Student: The target is a bacterial degradation protein from the Terrabacteria group, possibly just one domain of it, and the binder is a nanobody.

Target: MMGQAVDTRSLPVMPFGPFTLRPFAGDQLMLVRVEAPAGAKTPAHAHPHEQMCLVISGRLRFRIGDEERVLGPFEAIHIPSGMEHEAEALEAVVFYDIFHPVREDYLERLAASDECA

Starting nanobody: QVQLVESGGGSVQAGGSLRLSCAASGTTSRINAYGWFRQAPGKEREGVAALRKDTGKTYYADSVKGRFTVSLDNAKNTVYLQMNSLKPEDTALYYCAAVFLYDAFPFDPSDYDYWGQGTQVTVSA

Where is the site?

Tutor: It includes target F16 to F19, the loop from K41 to H49, and the helical region around D105 to A112. Numbering runs sequentially along each chain, without an antibody scheme. All structures and outcomes here are computed, with nothing measured in a lab.

Student: The starting nanobody is our baseline. Should I expect D113Y to boost binding?

Tutor: No, expect no change. This CDR3 swap trades an acid for an aromatic ring, but neither version docks convincingly, so there are no contacts to interpret. The baseline stays.

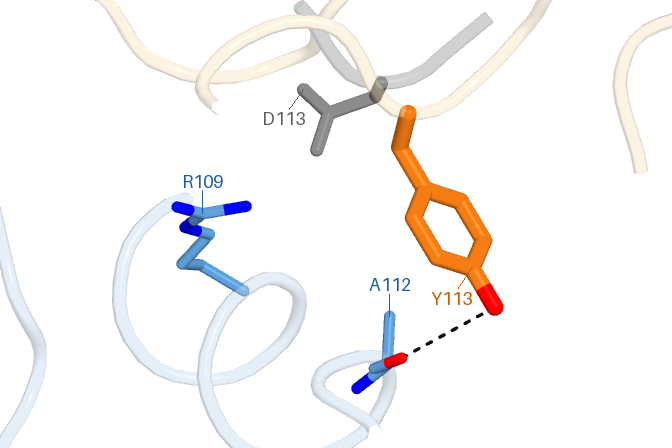
Binder swap D113Y near target R109 and A112, with the old side chain gray, the new one orange and target residues blue. Each close-up shows one of several predicted models, with close polar atoms joined by dashes; some don't hold up in repeat predictions, and the text doesn't count them.

Student: Which way does D111Q shift affinity?

Tutor: Upward; affinity likely rises. A credible pose emerges, with Q111 in CDR3 lying against target F16 and making a backbone hydrogen bond to R109. Neutral glutamine may suit that aromatic neighbour better than a charged aspartate. This becomes the baseline.

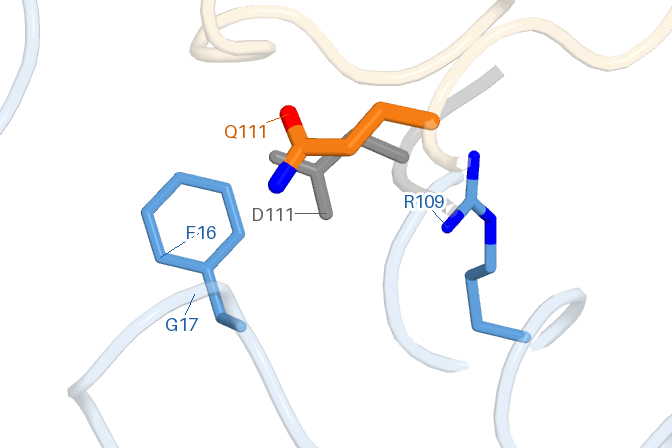
Binder swap D111Q with target F16, G17 and R109.

Student: What's the verdict on F105M?

Tutor: Neutral, with predicted binding about unchanged. F105 in CDR3 rests on target F16, G17, P18, K41 and P43, while methionine reaches F16, F19 and P43. Either hydrophobic side chain seems to serve this patch. We keep F105.

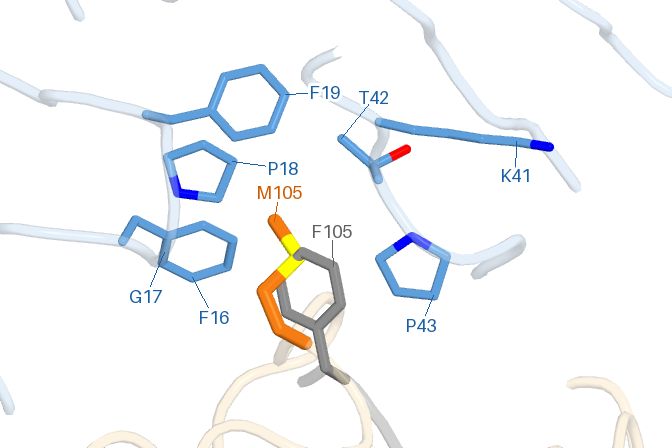
Binder swap F105M with target F16 to F19 and K41 to P43.

Student: Is R30K+F105P predicted to bind more strongly?

Tutor: No, it appears weaker, and the pose becomes uncertain. In the baseline, R30 in CDR1 forms a salt bridge with target E108, and F105 covers the F16 patch. Lysine keeps the charge, whereas proline is short and constrains the backbone, but this design alone can't separate their effects.

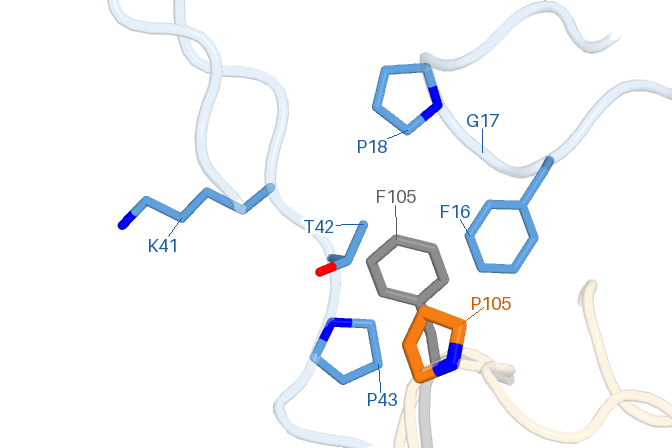
Binder swap F105P with target F16, G17, P18 and K41 to P43.

Student: With V99D, would the complex be more or less stable?

Tutor: Less stable, by prediction, with no reliable pose. V99 in CDR3 only grazes target R109. An acid might seem a natural partner for that arginine, but perhaps a charge here disturbs the base of the loop. V99 stays.

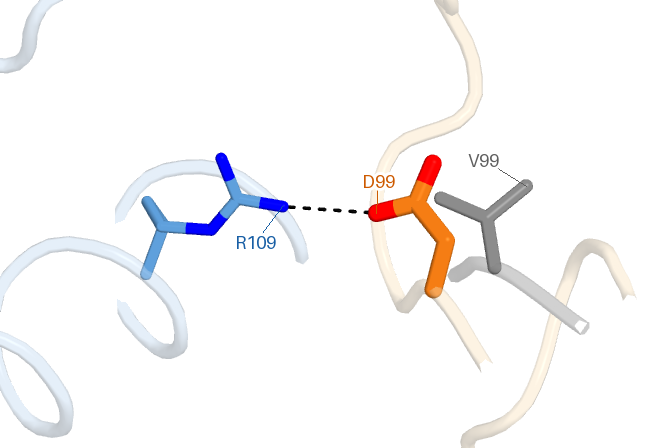
Binder swap V99D with target R109.

Student: How should S110E compare with the baseline?

Tutor: Likely comparable. S110 in CDR3 has no lasting contact, and glutamate merely brushes target R109 without forming a salt bridge. We don't take it forward.

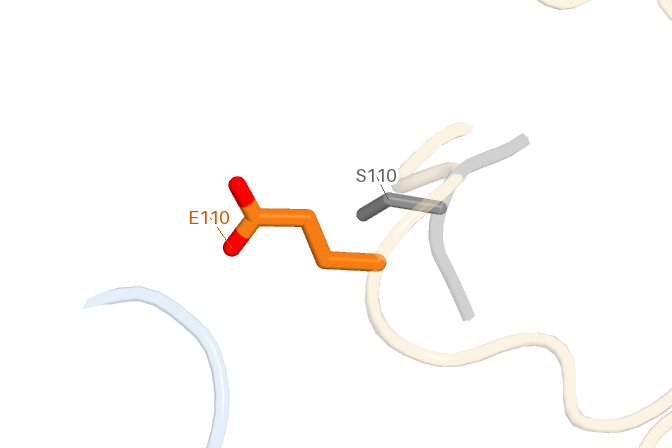
Binder swap S110E, with no target residue close enough to draw.

Student: Should I expect R30K alone to boost binding?

Tutor: No, expect about the same. Lysine loses arginine's packing against target E108 but preserves the salt bridge, so the charge may be what counts. That points to proline, or the pairing, as the problem in R30K+F105P. We retain R30.

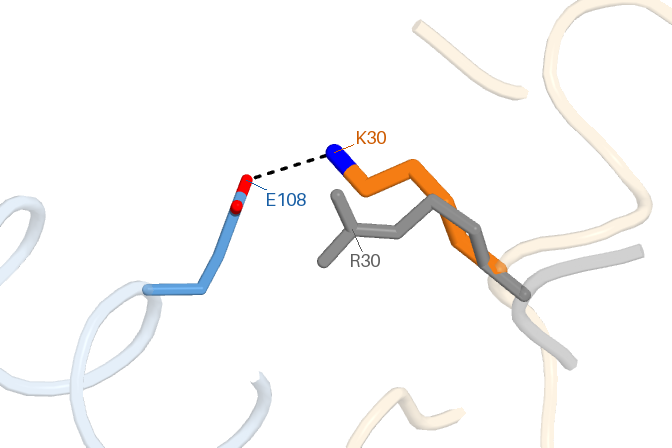
Binder swap R30K with target E108.

Student: Predict the direction for F100Y+Y102N+Q111M.

Tutor: Downward; affinity likely drops, and no dependable pose remains. All three lie in CDR3. Baseline F100 leans on target E108, and Q111 on F16. Y102 sits against target H47, P48, H49, R103 and D105, with a backbone hydrogen bond to D105. Replacing that broad ring with a small amide could be costly, though no swap is isolated. The baseline holds.

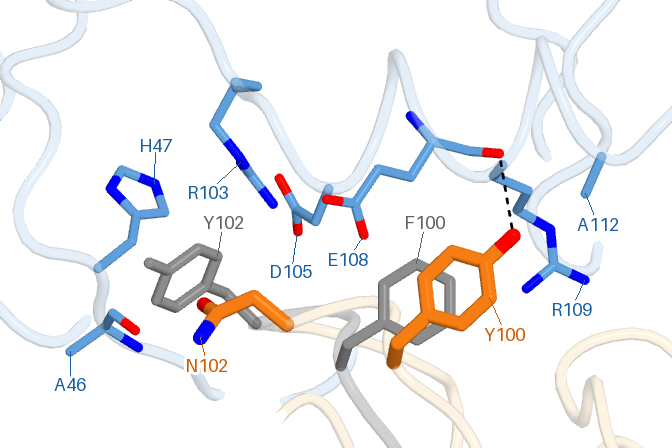
Binder swaps Y102N and F100Y with target A46, H47, R103, D105, E108 and R109.

Student: And the verdict on R30H+F105M?

Tutor: Unfavourable, with weaker predicted binding and no settled pose. F105M alone is neutral on this baseline, so suspicion falls on R30H or the combination. Histidine is shorter and mostly uncharged, making it a poor substitute in the salt bridge to target E108. We drop both.

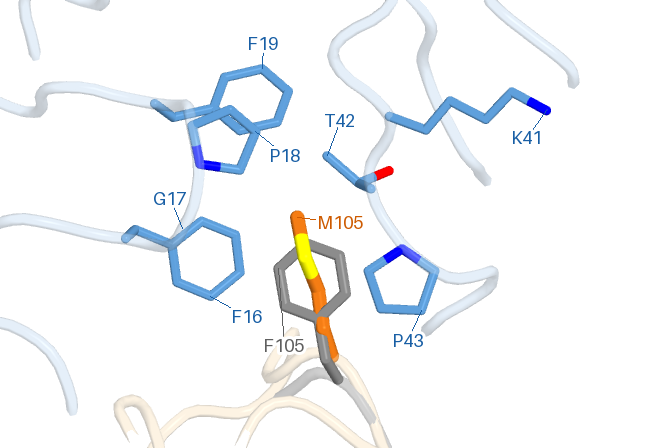
Binder swap F105M with target F16 to F19 and K41 to P43.

Student: Is L101K+Y102I+D113L predicted to bind more strongly?

Tutor: No, it appears far weaker, without a trustworthy pose. Baseline L101 in CDR3 nestles among target F16, D105, Y106 and R109, and D113 forms a salt bridge with R109. This design puts a charge in leucine's place, removes the Y102 ring and deletes that bridge. Any of these could contribute, and none is kept.

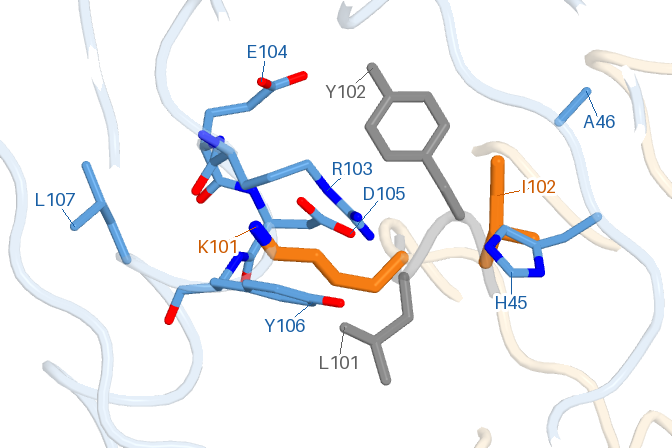
Binder swaps Y102I and L101K laid onto the baseline pose, with target H45, A46 and R103 to L107.

Student: Would D54R+D113Y make the complex more or less stable?

Tutor: More stable, in the prediction. D54 in CDR2 skims target A46 and H47, while arginine makes no persistent contact. Y113 gives up the salt bridge with target R109 to rest on A112, and binder L101 loses touch with F16. These contacts don't readily explain the gain, and neither swap can claim it alone. Both enter the baseline.

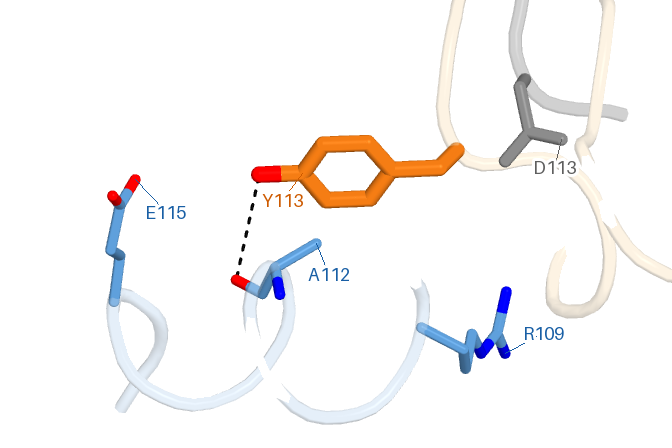
Binder swap D113Y with target R109, A112 and E115.

Student: What's the expected outcome of F100W+Y102W+P106A?

Tutor: Likely far worse than the baseline, with the docking now unresolved. Baseline Y102 hydrogen bonds to target E104 as well as D105, F100 contacts E108, and P106 in CDR3 rests on P43. Tryptophans may crowd the site, and alanine may loosen the loop, but the causes are entangled. We discard this design.

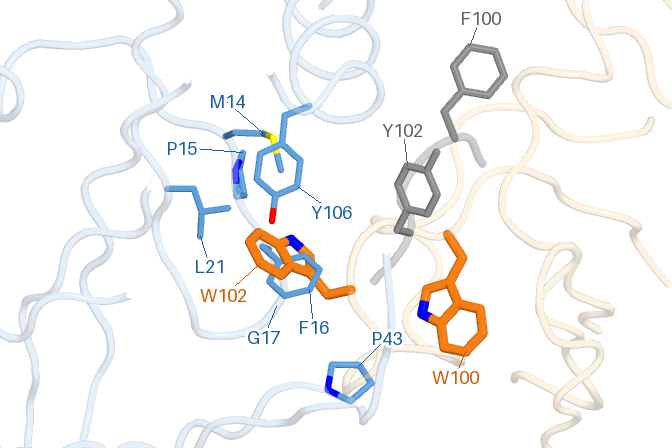
Binder swaps Y102W and F100W laid onto the baseline pose, with target M14 to G17, P43 and Y106.

Student: Should I expect A33V+R52Y+K57S to boost binding?

Tutor: Yes, a boost is likely. Position 33 in CDR1 makes no steady contact either way. In CDR2, R52 only brushes target P43 to H45, whereas Y52 packs against P43, joined by binder Y59. S57 replaces lysine's salt bridge to target E84 with a hydrogen bond. Binder L101 regains F16 but leaves Y106, while F100 leaves E108 and Y113 leaves A112. Aromatic rings often sit well on proline, which may help, though the credit is shared. All three carry forward.

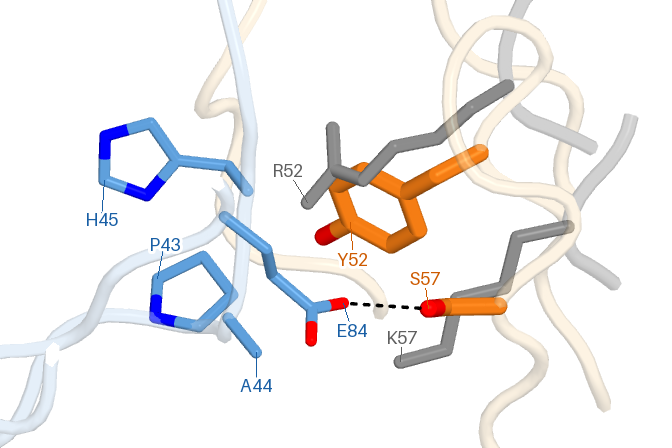
Binder swaps R52Y and K57S with target P43, A44, H45 and E84.

Student: Which way does F105M shift affinity on this baseline?

Tutor: Upward; affinity likely rises. Phenylalanine spreads over target F16 to F19 and K41 to P43, while methionine concentrates on F16, P18 and F19. Binder T55 now meets H45, L101 recovers Y106 and Y113 meets R109, although S57 loses its bond to E84. Since this swap is neutral on the earlier baseline, its flexibility may help only once the surroundings have changed. We adopt it.

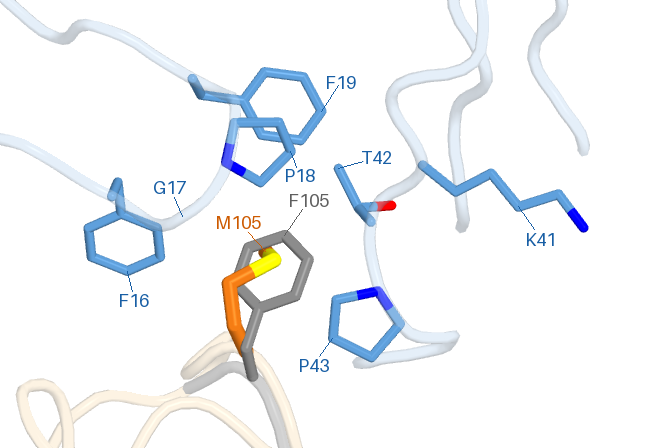
Binder swap F105M with target F16 to F19 and K41 to P43.

Student: What's the verdict on V99T?

Tutor: Favourable: predicted binding improves. Neither residue holds a contact with the target, so the effect looks indirect. Binder F100 gains D105 and R109, and R54 gains A46, while L101 slips off Y106. Threonine keeps valine's branched shape without aspartate's charge, and may reposition the loop a little. It joins the baseline.

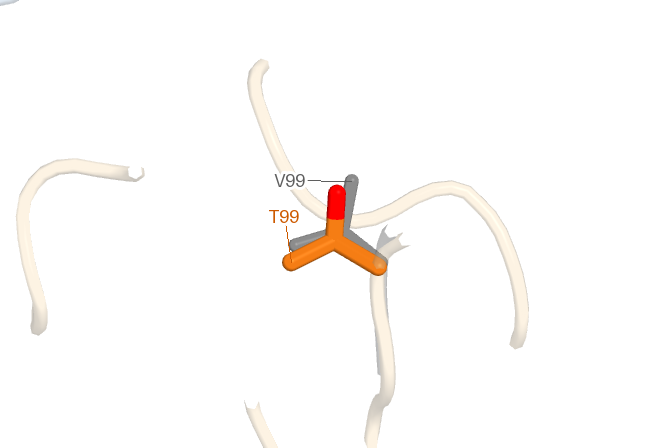
Binder swap V99T, with no target residue close enough to draw.

Student: Is D108S predicted to bind more strongly?

Tutor: No, it appears comparable. Both side chains at this CDR3 position just graze target G17, so the charge seems to matter little. D108 stays.

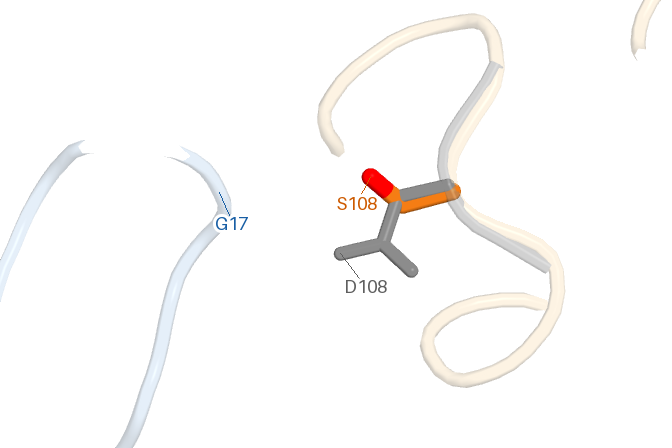
Binder swap D108S with target G17.

Student: With Y113L, would the complex be more or less stable?

Tutor: Less stable, as modelled. Y113 hydrogen bonds to target R109, while leucine has no polar group and makes no lasting contact. Binder Q111 also loses its packing on R109, and R54 on A46. Restored contacts from binder S57 to E84 and L101 to Y106 apparently don't compensate. We keep tyrosine.

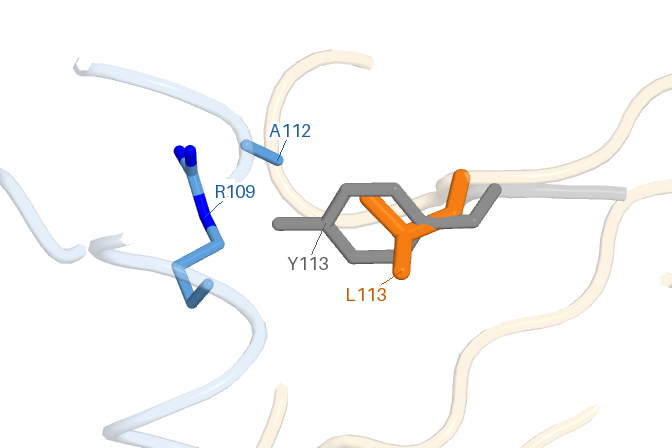
Binder swap Y113L with target R109 and A112.

Student: So which design is best overall?

Tutor: The one carrying A33V+R52Y+D54R+K57S+V99T+F105M+D111Q+D113Y. It has a confidently modelled interface and is predicted to bind far better than the start.

Final nanobody: QVQLVESGGGSVQAGGSLRLSCAASGTTSRINVYGWFRQAPGKEREGVAALYKRTGSTYYADSVKGRFTVSLDNAKNTVYLQMNSLKPEDTALYYCAATFLYDAMPFDPSQYYYWGQGTQVTVSA

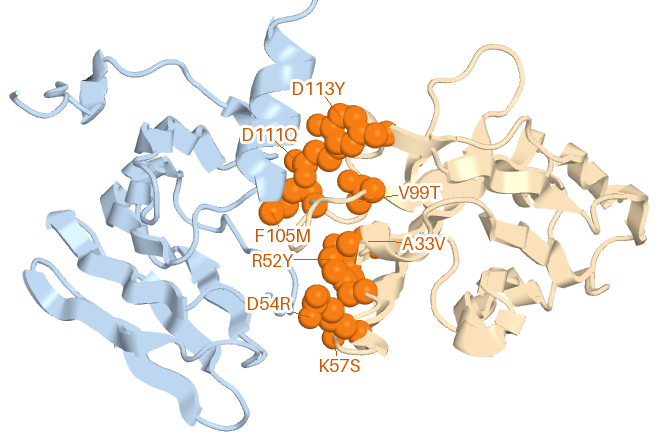
The whole final complex, with the target pale blue, the binder pale orange and side chains that differ from the start as orange spheres.

Student: What does this target want from a binder?

Tutor: The predictions favor an interface led by CDR3. Binder F100 and L101 lay nonpolar surface against the target's helix, and Y102 spans H47 to H49 while bonding to E104 and D105. Binder D103, never swapped, forms a salt bridge with target R103 and a hydrogen bond with Y106, despite the like charge of nearby D105. The target's F16 patch suits a hydrophobic residue at binder 105, methionine in the final setting, and neutral glutamine at 111. Target R109 takes hydrogen bonds from binder Y113 and the backbone at 110.

Around that core, they favor a positive charge at binder 30 facing target E108, tyrosines at 52 and 59 against P43, and small, uncharged threonine at 99. Binder R54 and T55 add contacts around target A46.

They argue against aspartate at binder 99 or 111, and leucine at 113. Proline at 105, histidine at 30 and replacements at 100 to 102 also look risky, though that evidence comes only from combined swaps.